Interviewer: The target is the Streptococcus helicase BlpT, or possibly one domain of it, and the binder is an 89-residue miniprotein.

The target sequence: MNTVLFQARANRLIEDVLKAFQLDKRGTMDELRLEKHLQEILQVLNESTDINRLTIRLEKFYQNASFLIGLGDVQLSEATKRAWRAYDQFHYDQVKPKLLLHGNTRLG

The starting binder: MSEEEERKENEEDLLEIPVMSFVQDLFARRIVEAGELNRRSILKAAEFVKRMAKKKFKGRLAPEVLDRVVDEKVEFVKEVYLRAAEKEQ

The two are predicted to dock like this:
């Protein structure tokens, strides 16, 4: 998948998560942190064309977001859950393999 | 942003990934071993995980960067656990 298509798909999927989440969020501290992470990764996706940078930043985003969703005081509507599952599948299919190719020996 | 600054950010970000994974996993193991989800067990786990992460990743980052990255990730994880423990009350 070329960088432009990869970037556009990640952007679309994460935008869908953010838009759905903003409609239903309660405003807990963990939900505000999740919203901030979603906004920050969208800014990176809009500013960078380097697939290695995007891949690293998407994994960093994923670690923080999935930890908040799994353990934090975060409530997701069914619509937000569906949007997150779509991104989660993209992340597993497209982001994780690129990390294994580029950085595993440095990550230790 | 200059190319050198971008490269340094990428290197730091790349090394944050295994630090976060290690912190999450070890924090969870310590809480399970303690058998308690309360402020005391969470604070003890945070201090233990901080020490172990700094030891594990020593030499992979400049010392001041490693300290900052570990402290930030441990504080993030600790704060989430503390809020979870407060909900259990």
């Amino acid at each position: 998948m070329n960088t432009v298509l990869f970037q556009a798909r990640a952007n679309r999927l994460i935008e869908d998560v953010l838009k759905a989440f903003q409609l239903d969020k309660r405003g807990t501290m963990d939900e505000l942190r999740l919203e901030k992470h979603l906004q920050e990764i969208l800014q990176v996706l809009n500013e960078s064309t380097d697939i290695n940078r995007l891949t690293i930043r998407l994994e960093k985003f994923y670690q923080n977001a999935s930890f908040l969703i799994g353990l934090g005081d975060v409530q997701l509507s069914e619509a937000t859950k569906r949007a997150w599952r779509a991104y989660d599948q993209f992340h597993y299919d497209q982001v994780k393999p690129k990390l294994l190719l580029h950085g595993n020996t440095r990550l230790g | 942003m200059s190319e050198e600054e971008e490269r340094k950010e990428n290197e730091e970000d790349l090394l944050e990934i295994p630090v976060m994974s290690f912190v999450q996993d070890l924090f969870a193991r310590r809480i399970v071993e303690a058998g308690e989800l309360n402020r005391r067990s969470i604070l003890k786990a945070a201090e233990f995980v901080k020490r172990m992460a700094k030891k594990k990743f020593k030499g992979r980052l400049a010392p001041e960067v490693l300290d900052r990255v570990v402290d930030e990730k441990v504080e993030f994880v600790k704060e989430v656990y503390l809020r979870a423990a407060e909900k259990e009350q």

What does the site look like?

Designer: It is mostly helical. The binder's first helix runs past the target's positively charged Arg53, Arg57 and Lys60, and on to Gln63 and Phe67. Its third helix covers the target's hydrophobic Phe67, Leu68 and Leu71 and reaches the acidic Asp30 and Asp73. All structures and outcomes here are computed predictions, untested by experiment.

Interviewer: Take the best design so far as the reference. Does swapping the binder's glutamate 6 to leucine damage the interface?

Designer: No, it likely benefits binding, and this design becomes the reference. Both side chains only graze the target's Arg53 from the first helix. Binder Asn10 gains a hydrogen bond to target Asp50, while binder Glu16 and Met20 lose packing against target Lys60 and Phe67, respectively. Removing a negative charge near Asp50 may help.

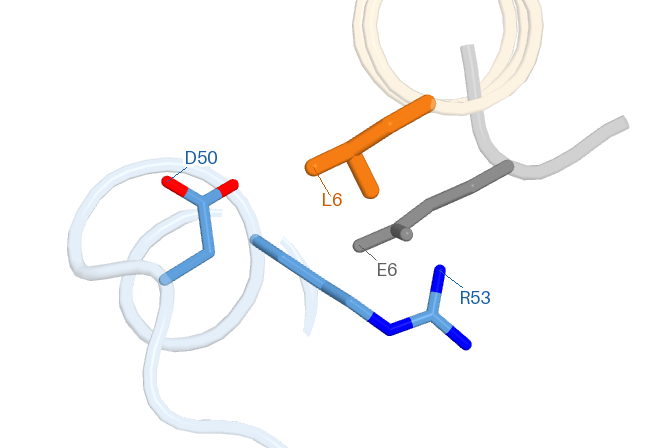
Glutamate 6 to leucine, with the old side chain in gray, the new one in orange and the target's Asp50 and Arg53 in blue. The close-ups each come from a single predicted structure, whose polar contacts are dashed; a bond that most other predictions lack is treated as absent in the text.

Interviewer: Would glutamine 24 to valine compromise the binder's hold?

Designer: Unlikely; the predicted hold stays about the same, so the reference stands. Either residue rests against target Phe67 from the first helix. Some contacts elsewhere drop out, including binder Asn10's bond to target Asp50, without evident cost.

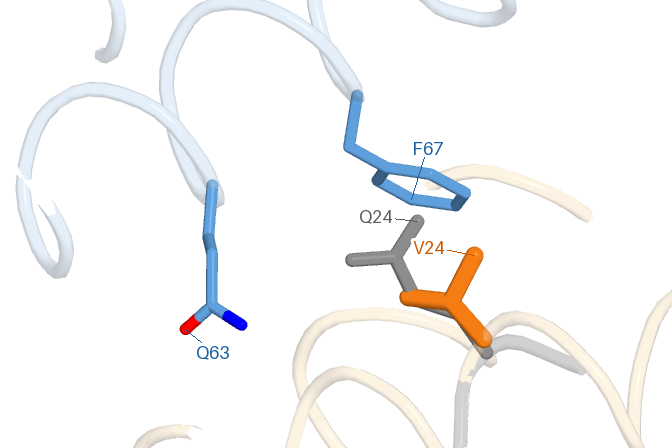
Glutamine 24 to valine, beside target Gln63 and Phe67.

Interviewer: Any binding penalty from glutamate 9 to glutamine?

Designer: None predicted, and no bonus either. Neutralizing this first-helix residue removes its salt bridge to target Arg53. Binder Asn10 switches its hydrogen bond from target Asp50 to Arg53, which may compensate.

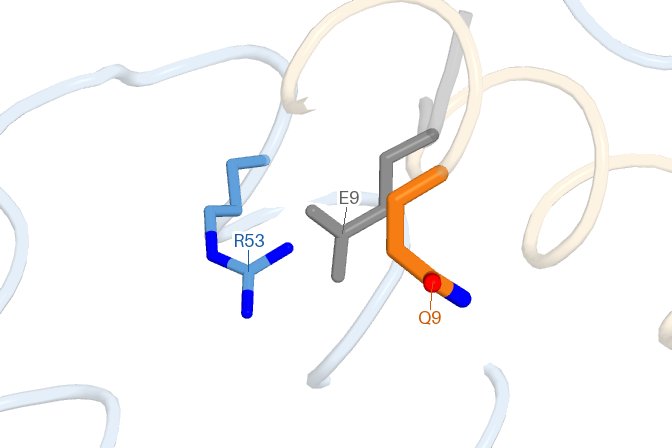
Glutamate 9 to glutamine, beside target Arg53.

Interviewer: Give me a call on glutamine 24 to methionine: keep, cut, or indifferent?

Designer: Indifferent; modelled binding is flat. Methionine lies against target Phe67 as glutamine does, and its greasier side chain seems to add nothing.

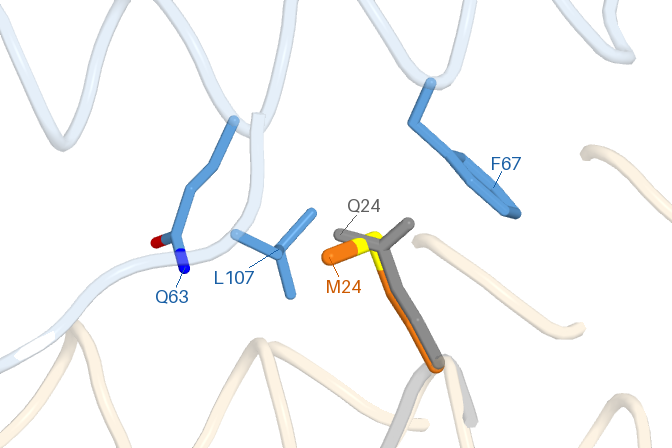
Glutamine 24 to methionine, with target Gln63, Phe67 and Leu107.

Interviewer: Can you tell me whether phenylalanine 76 to aspartate damages the interface?

Designer: Binding is predicted to hold, with no gain, so phenylalanine stays. Its ring, on the third helix, sits against target Arg33, Asn64, Phe67 and Leu68. Aspartate trades that packing for a salt bridge to Arg33, which plausibly offsets the loss. Contacts also shift along the first helix, so the compensation may not all be local.

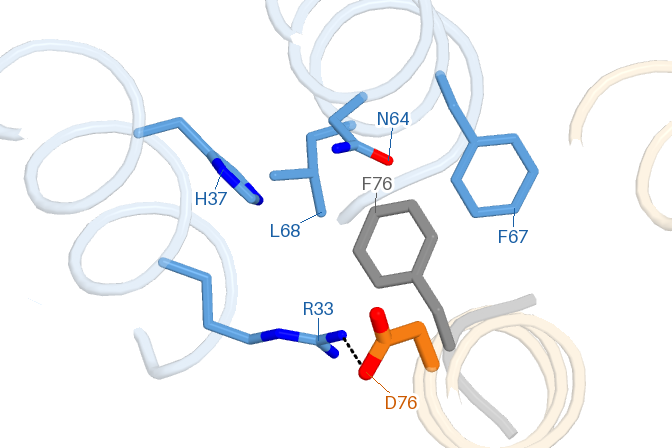
Phenylalanine 76 to aspartate, among target Arg33, Asn64, Phe67 and Leu68.

Interviewer: Would arginine 83 to asparagine loosen the hold?

Designer: Unlikely; the computed hold is much the same. This third-helix arginine touches target Met29 and forms a salt bridge with Asp30, but lies near the target's positive Arg33. Asparagine hydrogen-bonds to Asp30, and relief from repulsion may balance the lost bridge. The reference keeps arginine.

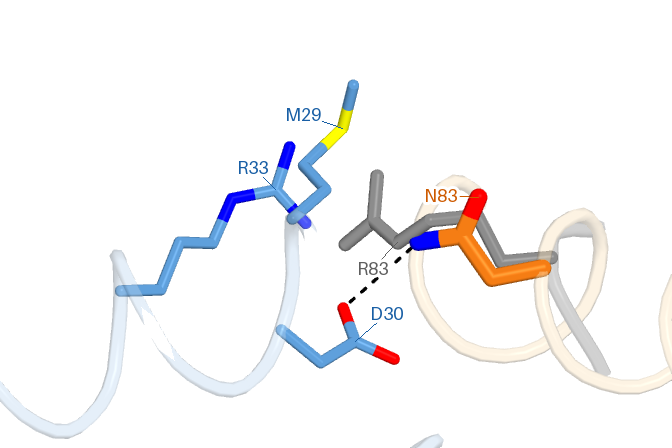
Arginine 83 to asparagine, with target Met29, Asp30 and Arg33.

Interviewer: Any penalty from phenylalanine 76 to methionine?

Designer: Yes, a large predicted penalty. Methionine retains contact with target Asn64 but loses Arg33, Phe67 and Leu68, and binder Arg83 loses packing against target Asp30. A flexible chain apparently cannot cover the ring's surface, and it has no charge to offer in exchange.

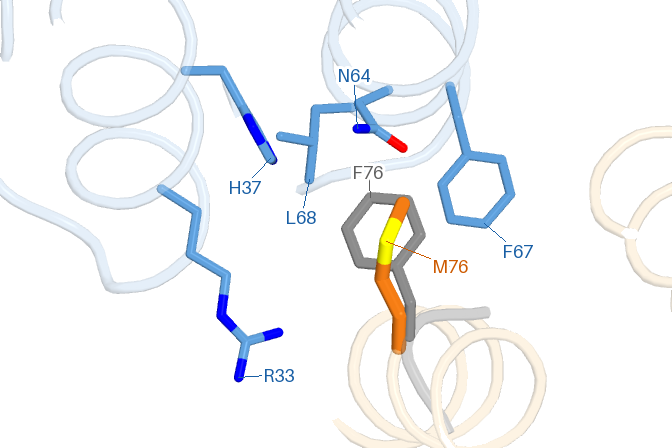
Phenylalanine 76 to methionine, among target Arg33, Asn64, Phe67 and Leu68.

Interviewer: Your call on lysine 87 to arginine: keep, cut, or indifferent?

Designer: Keep; predicted binding improves, making this the reference. Near the end of the third helix, lysine forms a salt bridge with target Asp73 but sits close to the target's positive Arg26. Arginine stays against Asp73 without that bridge and hydrogen-bonds to the backbone of target Leu71. Its broad tip, rich in hydrogen-bond donors, may anchor the helix better.

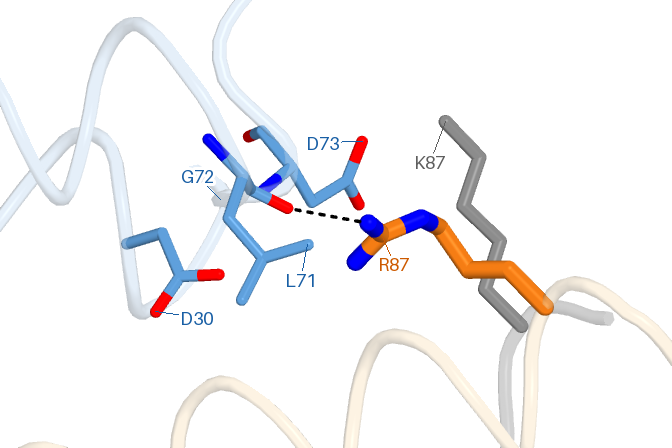
Lysine 87 to arginine, with target Asp30, Leu71, Gly72 and Asp73.

Interviewer: On this reference, does glutamine 24 to valine harm the interface?

Designer: No, binding is again expected to hold steady. Valine preserves the contact with target Phe67, which suggests that glutamine's amide is dispensable, though glutamine stays.

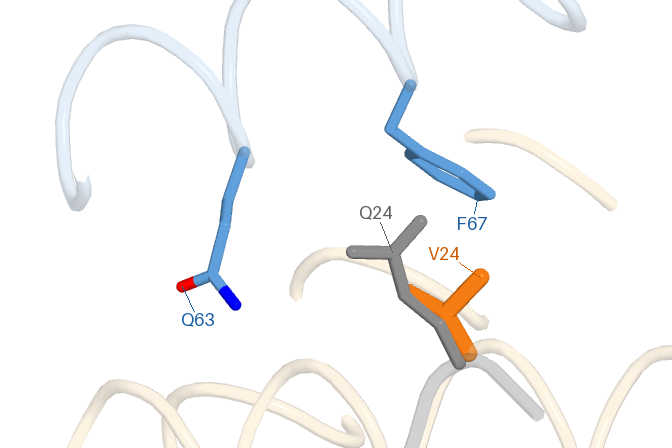
Glutamine 24 to valine, near target Gln63 and Phe67.

Interviewer: Would methionine 20 to leucine compromise the hold?

Designer: Yes, the prediction has it severely compromised. Both residues meet target Gln63 from the first helix, so the contacts don't explain the drop. Branched leucine may fit less well than slender methionine, but that is a guess.

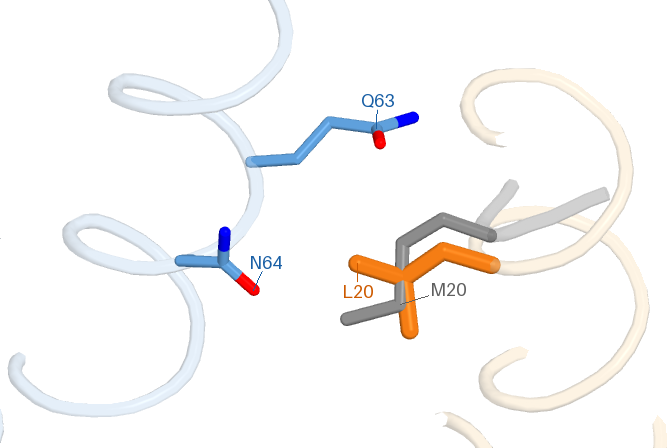
Methionine 20 to leucine, beside target Gln63 and Asn64.

Interviewer: Any binding penalty from phenylalanine 76 to glutamate?

Designer: Yes, a heavy one is predicted. The ring's packing is lost, and glutamate only brushes target Asn64. Unlike the shorter aspartate, it makes no salt bridge to target Arg33. Negative charge seems to compensate here only when the geometry lets it pair.

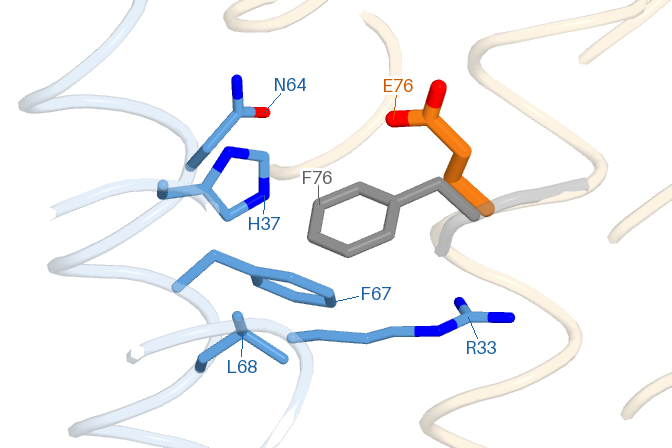
Phenylalanine 76 to glutamate, among target Arg33, Asn64, Phe67 and Leu68.

Interviewer: Keep, cut, or indifferent on leucine 6 to methionine?

Designer: Indifferent; computed binding is flat. In the current reference, leucine leans on target Arg53. Methionine touches it more lightly, yet a hydrophobic chain of similar size appears to serve as well.

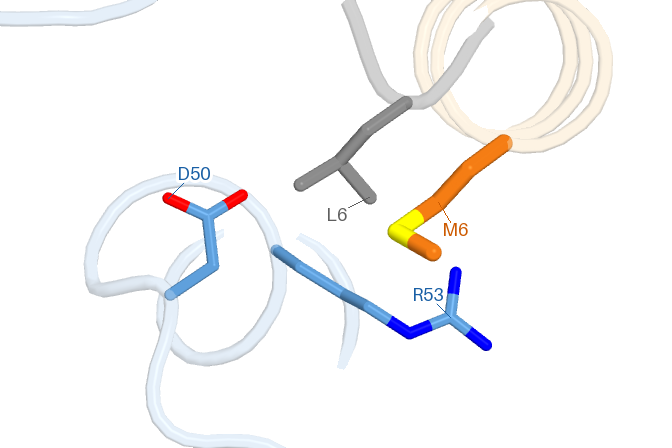
Leucine 6 to methionine, beside target Asp50 and Arg53.

Interviewer: Does arginine 87 to histidine damage the interface?

Designer: Yes, predicted binding suffers. Histidine contacts target Asp73 and hydrogen-bonds to it, but the bond to the target's Leu71 backbone is gone, perhaps because histidine lacks the reach.

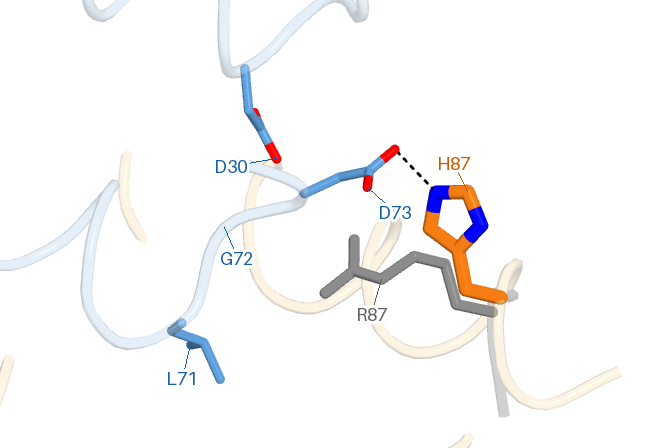
Arginine 87 to histidine, with target Asp30, Leu71, Gly72 and Asp73.

Interviewer: Would arginine 87 to tyrosine compromise the hold?

Designer: Yes, it is expected to weaken. Tyrosine is longer than histidine, yet it too hydrogen-bonds to target Asp73 and misses the Leu71 backbone. That points to the backbone bond, the positive charge, or both as arginine's advantage.

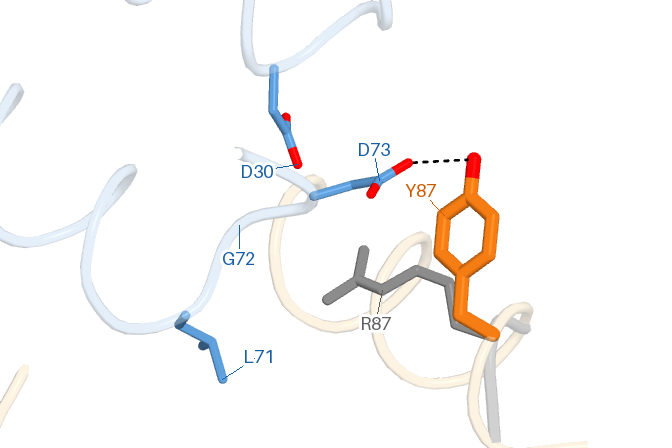
Arginine 87 to tyrosine, with target Asp30, Leu71, Gly72 and Asp73.

Interviewer: Any penalty from leucine 6 to glycine?

Designer: Yes, a predicted penalty. Without a side chain, the position scarcely reaches target Arg53. Glycine also favors helices less than leucine or methionine does, which may contribute.

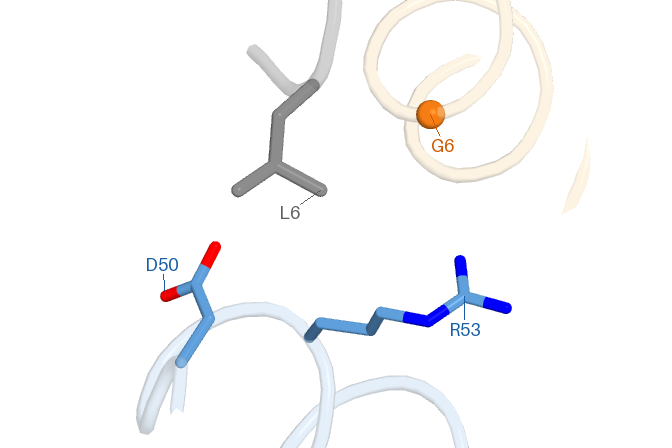
Leucine 6 to glycine, beside target Asp50 and Arg53.

Interviewer: What is your call on isoleucine 17 to serine?

Designer: Cut; modelled binding worsens sharply. This first-helix isoleucine nestles against target Ile56 and Glu59, with a backbone hydrogen bond to Gln63. Small, polar serine loses that bond and merely skims target Glu59, Lys60 and Gln63, probably leaving a gap in the interface.

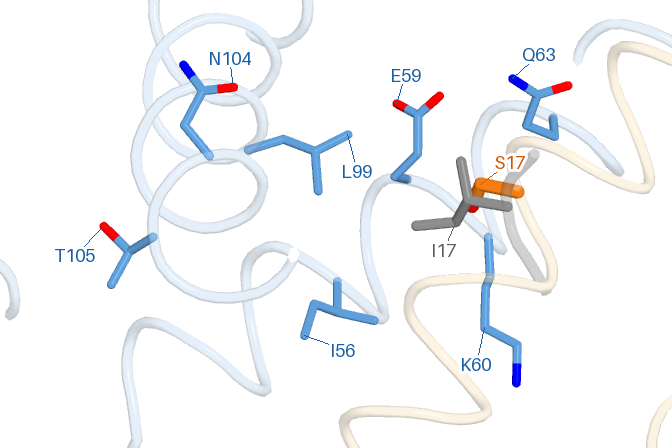
Isoleucine 17 to serine, among target Ile56, Glu59, Lys60, Gln63 and Leu99.

Interviewer: Does asparagine 10 to glutamine hurt the interface?

Designer: No, predicted binding holds level, and asparagine stays. It lies against target Arg53 and Ile56, whereas the longer glutamine hydrogen-bonds to target Asp50. Binder Leu6 also loses its packing against Arg53, so this looks like an even trade of packing for a polar bond.

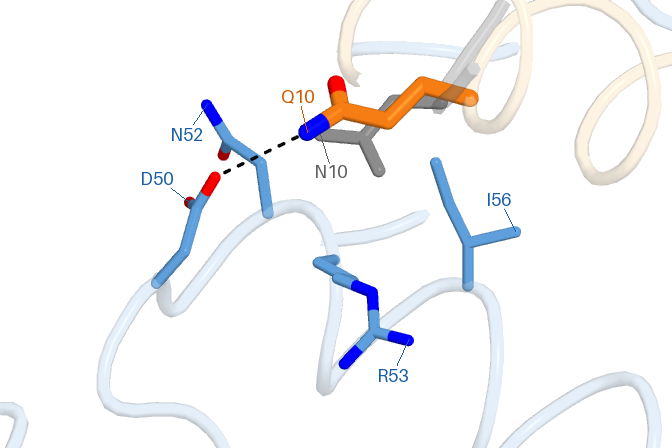
Asparagine 10 to glutamine, with target Asp50, Asn52, Arg53 and Ile56.

Interviewer: Would aspartate 13 to glycine compromise the hold?

Designer: Unlikely; the hold is predicted to tighten, and this becomes the reference. Aspartate's salt bridge to target Lys60 disappears, and glycine hardly meets target Ile56 or Lys60. But binder Glu9, a turn away on the first helix, gains packing against target Arg53 and a salt bridge to Arg57. Removing aspartate may give that neighboring acid room to settle, or spare it some repulsion.

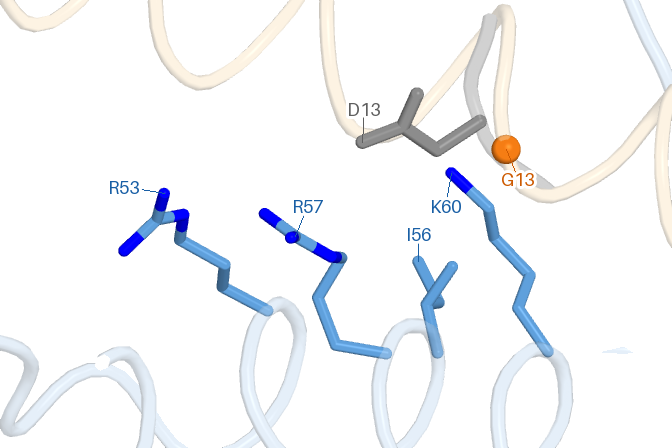
Aspartate 13 to glycine, with target Arg53, Ile56, Arg57 and Lys60.

Interviewer: Which design comes out best overall?

Designer: The one combining glutamate 6 to leucine, lysine 87 to arginine and aspartate 13 to glycine. It ranks far above the start, and its interface is predicted with confidence.

Its sequence: MSEEELRKENEEGLLEIPVMSFVQDLFARRIVEAGELNRRSILKAAEFVKRMAKKKFKGRLAPEVLDRVVDEKVEFVKEVYLRAAEREQ

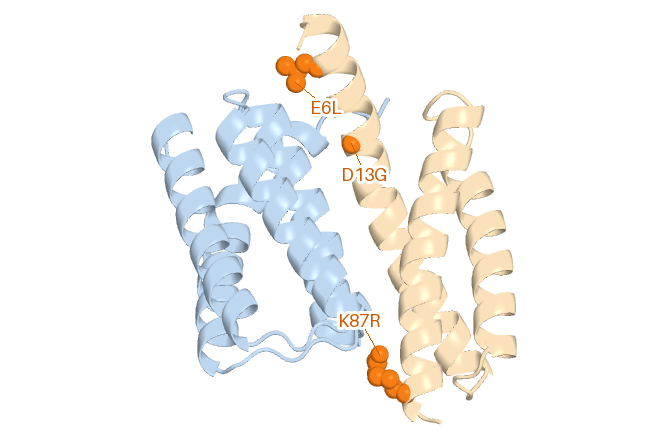
The whole final complex, with the target in pale blue, the binder in pale orange and the side chains that differ from the start as orange spheres.

Interviewer: So what does this target want from a binder?

Designer: The predictions favor a closely fitted hydrophobic center: binder Ile17 against target Ile56 and Glu59, binder Met20 against target Gln63 and Phe67, and binder Phe76 across target Arg33, Asn64, Phe67 and Leu68. They strongly disfavor serine at 17, leucine at 20, and methionine or glutamate at 76, although an aspartate there that pairs with Arg33 is tolerated.

At the edges, they favor leucine or methionine at binder position 6 over glutamate or glycine, and glycine over aspartate at 13, with binder Glu9 engaging the target's arginines. At 87 they prefer arginine, which reaches the target's Leu71 backbone, to lysine, histidine or tyrosine. Binder positions 9, 10, 24 and 83 accept the swaps tried. Overall, the predictions favor preserving the central fit over preserving any single salt bridge.